Sequence variants of a minibinder designed against bacterial flavodoxin

The target is a bacterial flavodoxin, with the sequence: MKQIGIFFGSSTGDTEKVATLIRDKIGTDMAAIHDIYESCVDDLGQYPILILGISTWGLGEMQEDWYQFLPRFRSVDFTGKKVALYGVGDQESYPDTFADGLGLLYDQLHKNNCKPVGKWPVDGYQFQHSRAERNGQFVGLVLDERNQPELTAERINTWLNSLGF

The starting design is an 82-residue minibinder, with the sequence: STMSPLDQFIRVVIAALRMYRPEATPEELAGIDAALARAYEFQEKRARGESLSDDEKQELVDAYDEAVRRLAERGLPFPTGG

Predicted starting complex, target first:
């Protein structure tokens, strides 16, 4: 029985590629990948550990597949689950709304009485504002496949180690 | 990790239309909403494993180009992410 469900919402594939890298570092015997577009609430309910991945589009908006899932997501009970988040953004093109989709997903989880784990330092990024920033830390792992793709592998590894994976 | 370039483009078109919609004039809203409905319809066709015709693909391109052009006119460029 796989213990970790990785659920991603991806428009151009970067968030999906990150989900694959995370699964491969954890181990395919331990983690399964789900595209949120094809998912239901019962899929989320199957795992004691969730890793949720989202990109930001527009001016600080959620990736479309997550946006379409929100009405169902609002009813999910996360009691007893460990939840960690990652976001994909573009700090050069969207410095005032960097990784905002991650922040919006975090806020929704708080409404579900869920406090995600896996904060990430803001050091090494150049941006003006982010809804994903709380007290000098991101609420989850933040990746920038456009501007810093060479850092992705080491960022994922460091983050997963901090979570005990 | 199996999402096709066409399926990616449909999502990008939806994102562009949704970004523009709050900036749209009343005269533009019906066209934007019609284009969104078509893009969602194409997304459903693709989920069933169906192909889009050349005309249907052109509808997506035309909707994208119009949305991006209108955004640029308002100082809201729509960068294509990686």

Every structure and every statement about binding here comes from computation, and none from experiment.

The first variant changes the binder's V to L at position 12, in helix 1, and F to M at position 78, in a loop. It underperforms the starting design in silico. Originally V12 only grazes target T12 and W57, while F78 rests against W57. Leucine adds bulk and methionine replaces a flat ring with a flexible chain, so either could disturb the fit around the tryptophan, but the variant cannot be placed reliably enough to tell. The starting design remains the parent sequence, on which the next changes are made.

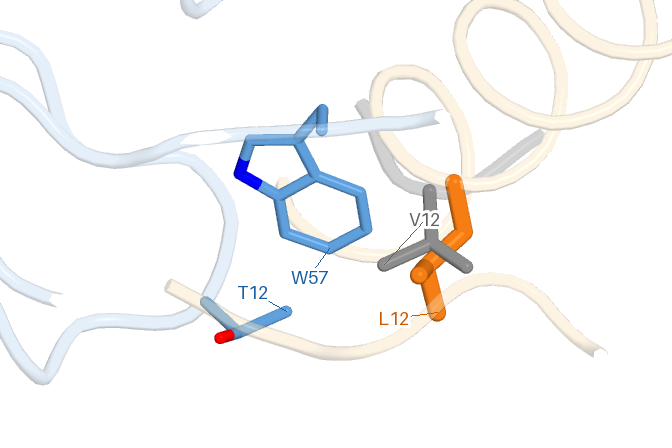
V to L at position 12 near target T12 and W57, with the old side chain gray, the new one orange and target residues blue. Dashes in these pictures mark polar contacts in a single prediction; the text counts only contacts that most of the models share.

The next variant alters both ends of the binder, with S to R at position 1 and G to Y at position 82. The modelled interface deteriorates sharply. In the parent sequence, the S1 backbone hydrogen-bonds to target E16, and G82 lightly touches target T12 and D14. Both replacements are much larger and may be hard to accommodate, although the model settles on no dependable binding arrangement that would show this. Neither is kept.

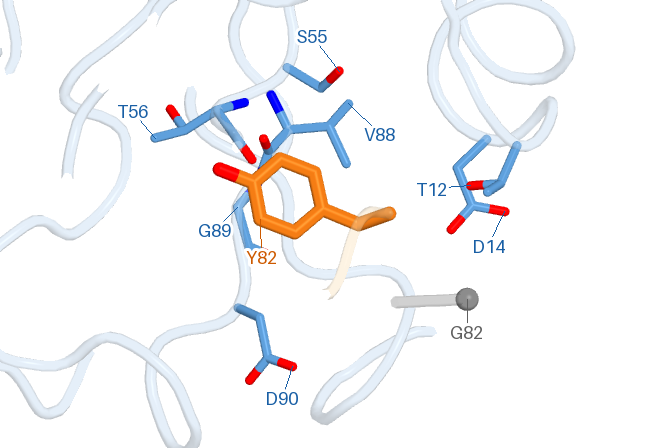
G to Y at position 82, overlaid on the parent pose, among target T12, D14, S55, T56 and V88 to D90.

Changing Q to L at position 8 and G to D at position 82 is predicted to weaken binding greatly. Binder Q8, in helix 1, lies against target T12, and leucine removes its polar amide. Aspartate at position 82 would bring extra negative charge near target D14. Repulsion is plausible, but the variant's placement is uncertain and the two effects cannot be separated. The parent sequence is retained.

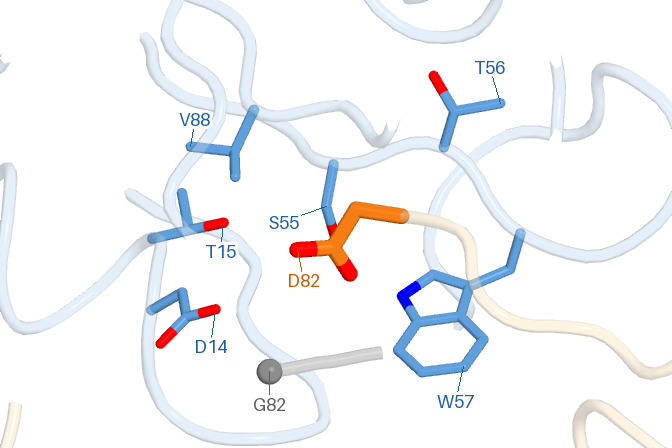
G to D at position 82, overlaid on the parent pose, with target D14, T15, S55, T56, W57 and V88.

With M to K at position 3 and Q to F at position 43, the modelled interaction gets much stronger. M3, in the binder's opening loop, only brushes the target. K3 forms salt bridges with target D35 and D65, hydrogen-bonds to the S10 backbone and lies against Y37. In helix 2, F43 contacts target Y37 as the glutamine did, now with an aromatic ring. A contact between binder I14 and target E64 is lost. Charge pairing and aromatic packing may both contribute, and both changes enter the parent sequence.

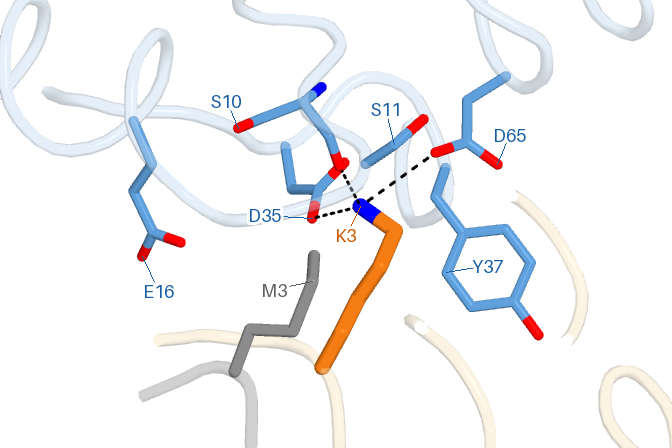
M to K at position 3, with target S10, S11, E16, D35, Y37 and D65.

A variant carrying F to N at position 43 and F to V at position 78 underperforms this parent sequence by a wide margin in silico. The binder's rings no longer rest on target Y37 and W57. Instead, the N43 backbone hydrogen-bonds to Y37 and the V78 backbone to target Y94. Binder R11 and A47 also gain contacts with Y37, and I14 regains target E64. These additions apparently do not make up for the lost packing, and both changes are dropped.

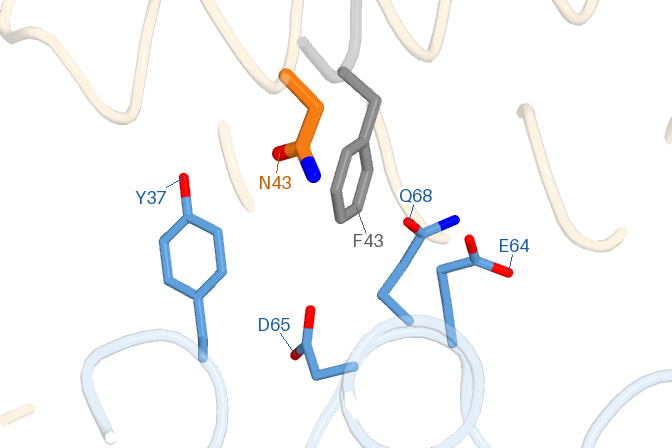
F to N at position 43, with target Y37, E64, D65 and Q68.

A single change in helix 1, P to Q at position 22, is predicted to strengthen binding. The proline has no consistent contact with the target, whereas Q22 hydrogen-bonds to the backbone of target L59 and lies against L59 and E61. Neighbouring binder E23 also comes to rest on L59. The longer, polar side chain probably extends the interface along this target loop, and removing proline may also relax the helix. Q22 is carried forward.

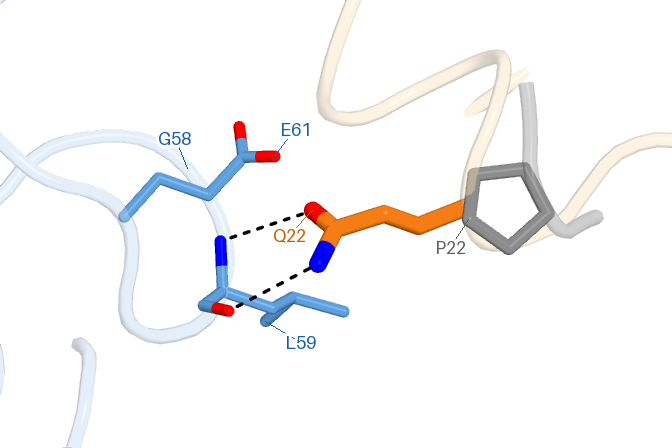
P to Q at position 22, with target G58, L59 and E61.

Changing A to R at position 47, in helix 2, leaves predicted binding essentially unchanged. The alanine scarcely reaches target Y37, while the arginine lies against it and hydrogen-bonds to its backbone. Binder R11 gains contact with Y37 too. However, R47 sits close to target R72, and repulsion between the positive charges may cancel the benefit. The parent sequence keeps A47.

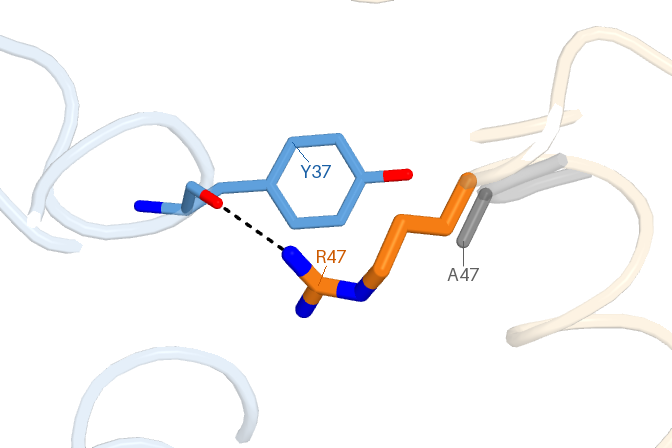
A to R at position 47, beside target Y37.

The next variant combines E to V at position 23 with F to P at position 78, and the modelled interface improves. V23, in helix 1, has less contact with target L59 than the glutamate does. P78 gives up the ring contact with target W57 and hydrogen-bonds through its backbone to target Y94. The adjoining binder loop rearranges: P79 moves from target S93 and Y94 onto W57, and T80 exchanges a backbone hydrogen bond to target R146 for bonds to D90 and Y94. Proline may stiffen the loop in a suitable shape, and removing a negative charge near an acidic surface may also help. The changes are not tested apart, and both join the parent sequence.

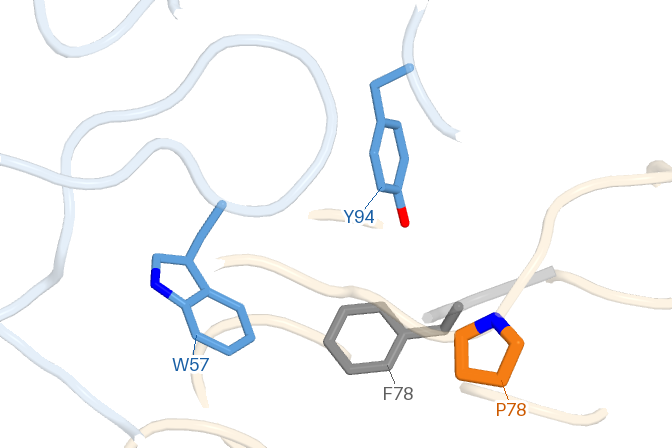
F to P at position 78, with target W57 and Y94.

With E to Q at position 73 and T to S at position 80, the design performs about as well as the parent sequence in silico. Binder position 73, in helix 3, has no lasting target contact with either residue. S80 retains the hydroxyl of threonine and reproduces its hydrogen bonds to target D90 and Y94, which suggests that the threonine methyl group matters little. Neither change is adopted.

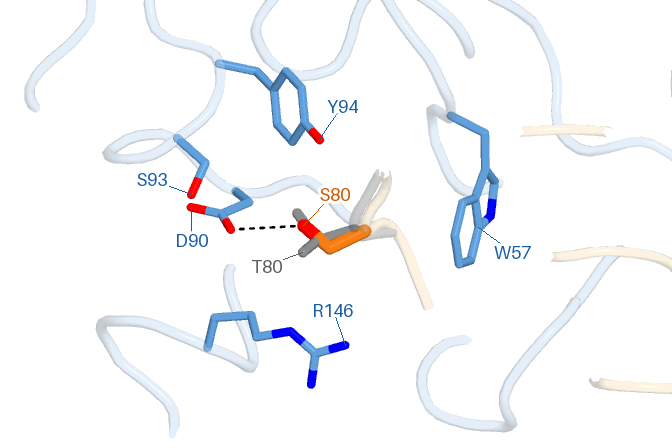
T to S at position 80, with target W57, D90, S93, Y94 and R146.

Changing T to I at position 80 makes no appreciable difference to the modelled interaction. Isoleucine loses the side-chain hydrogen bond to target D90, keeps the backbone bond to Y94, and adds packing against target Y94 and R146. The packing seems to compensate for the missing polar contact. T80 stays in the parent sequence.

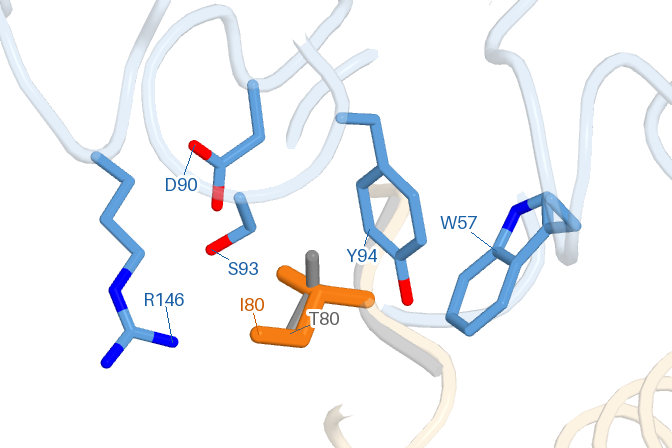
T to I at position 80, with target W57, D90, S93, Y94 and R146.

After a change of R to T at position 11, the modelled interaction gets much weaker. R11 reaches from helix 1 to lie against target S11 and form a salt bridge with D65. The short, neutral threonine does neither and contacts target E64 instead. The losses spread to the salt bridge from binder K3 to target D35, the contact of binder Q8 with target T12, and the bond from binder P78 to target Y94, although binder Y40 gains contact with target Q68. The arginine therefore appears to help seat the whole binder, and it is retained.

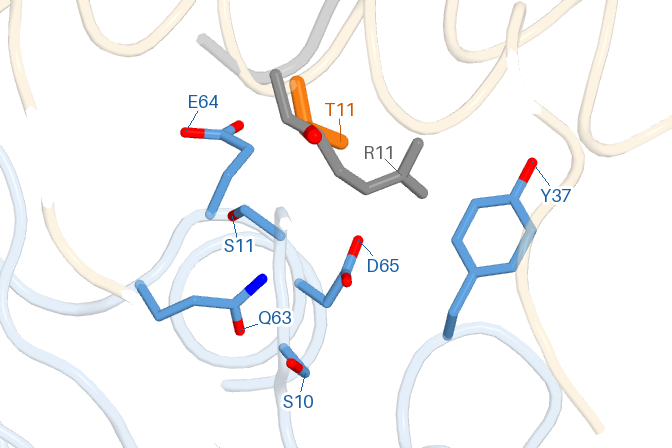
R to T at position 11, with target S10, S11, Y37, Q63, E64 and D65.

Pairing F to R at position 43 with G to L at position 81 is predicted to weaken binding substantially. Like the phenylalanine, R43 contacts target Y37 and Q68, and it adds a salt bridge with D65. In the binder's terminal loop, G81 skims target D14, S55, T56, W57 and V88, whereas L81 only grazes T12 and W57. The contacts do not clearly explain so large a decline. Leucine may fit poorly where glycine lies, or arginine may be a poor substitute for the ring. The variant is set aside.

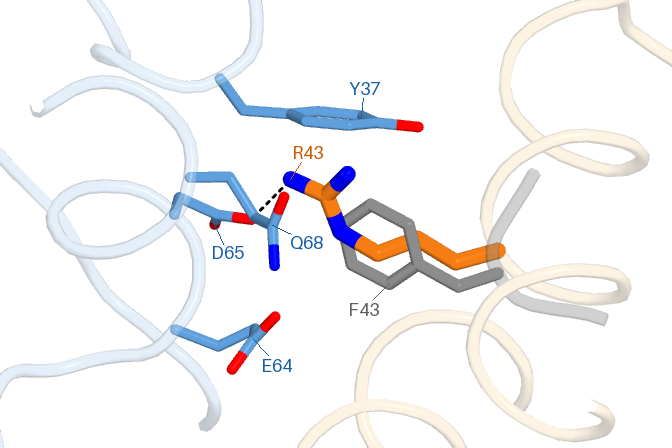
F to R at position 43, with target Y37, E64, D65 and Q68.

Another variant has R to D at position 11 and G to F at position 82. It underperforms heavily in silico. In the parent sequence, R11 pairs with target D65, and the G82 backbone now hydrogen-bonds to target S10, G13, D14 and T15. The variant has no trustworthy bound structure, but aspartate would be expected to repel D65, and a phenyl ring could keep the binder's terminus out of that target loop. Neither change is kept.

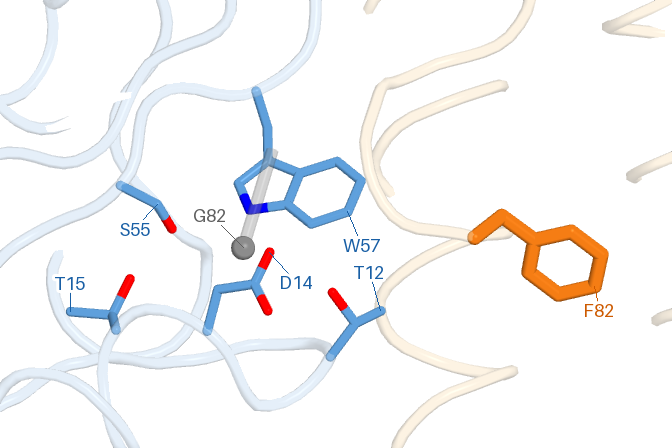
G to F at position 82, overlaid on the parent pose, with target T12, D14, T15, S55 and W57.

With A to L at position 15 and P to F at position 78, the modelled interface deteriorates markedly. Binder A15, in helix 1, sits directly against target W57, and the P78 backbone bonds to target Y94. Leucine may crowd the tryptophan, while restoring phenylalanine may undo the loop arrangement seen with proline. Both ideas are tentative because the variant's position on the target is unresolved. The parent sequence stands.

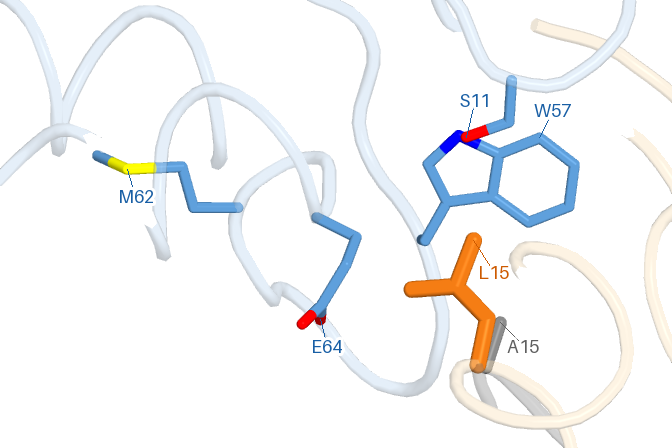
A to L at position 15, with target S11, W57, M62 and E64.

Two changes in helix 1, V to K at position 12 and A to I at position 15, make the modelled interaction far weaker. Both original residues rest on target W57. I15 keeps that contact, but K12 lies against target T12 instead. Binder R18 loses contact with target Y67, M19 with target L59, and T80 its backbone bond to target Y94, while F43 gains contact with target E64. Larger side chains around W57 plausibly shift the binder, though neither change can be blamed alone. V12 and A15 are retained.

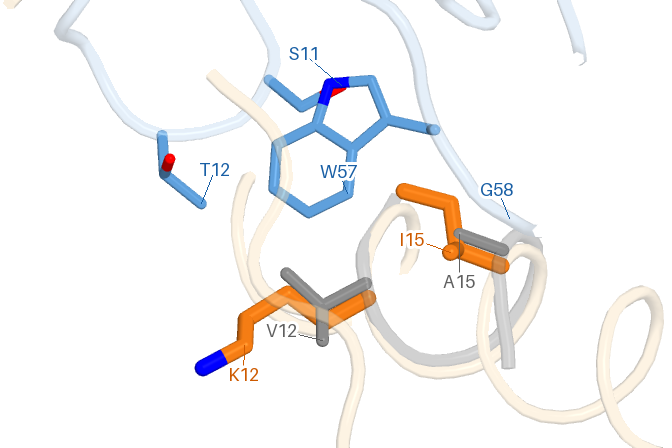
A to I at position 15 and V to K at position 12, with target S11, T12, W57 and G58.

Changing L to F at position 76, in a binder loop, leaves the modelled interface about as good as before. The leucine hardly meets target L59, and the phenylalanine makes fuller contact with it. That extra packing brings no evident benefit, and the change is not carried forward.

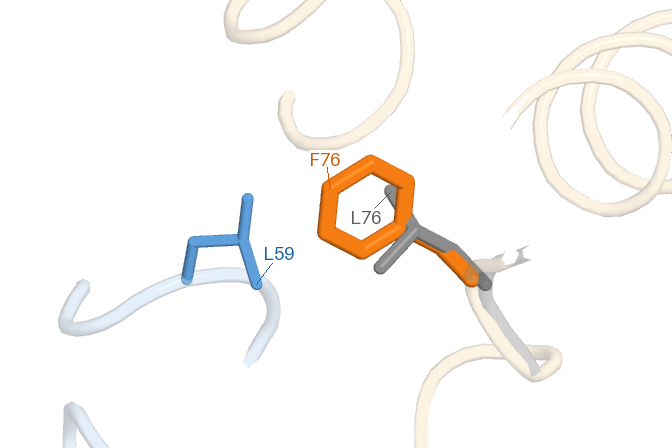
L to F at position 76, beside target L59.

The best design overall carries M to K at position 3, P to Q at position 22, E to V at position 23, Q to F at position 43 and F to P at position 78. It far outperforms the starting design in silico, and its interface is predicted with confidence. Its sequence is: STKSPLDQFIRVVIAALRMYRQVATPEELAGIDAALARAYEFFEKRARGESLSDDEKQELVDAYDEAVRRLAERGLPPPTGG

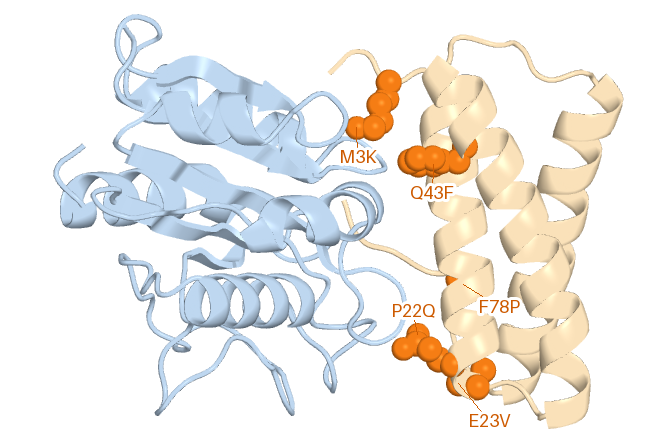
The whole final complex, with the target pale blue, the binder pale orange and side chains that differ from the start as orange spheres.

The predictions favor long, positively charged binder side chains facing the target's acidic residues: K3 at D35 and D65, R11 at D65, and R18 at E61 and E64. Of these, only R11 is tested in isolation. They also favor an aromatic residue at binder position 43 against target Y37 and Q68, and a hydrogen-bonding glutamine at position 22 beside target L59. Binder M19 and Y40, which are never varied, supply nonpolar packing and a hydrogen bond to target E64, respectively.

Around target W57, the preferred binder residues are compact and nonpolar, as in V12, A15 and P79. The favored terminal loop has proline at position 78, accepts threonine, serine or isoleucine at position 80, and ends in glycines, with the G82 backbone bonding to the target loop from S10 to T15. The predictions argue against removing the arginine at position 11 and, on the evidence of paired changes, against larger residues at positions 12, 15, 81 and 82 or polar replacements for F43. Added contact at positions 47 and 76 brings no predicted gain in binding.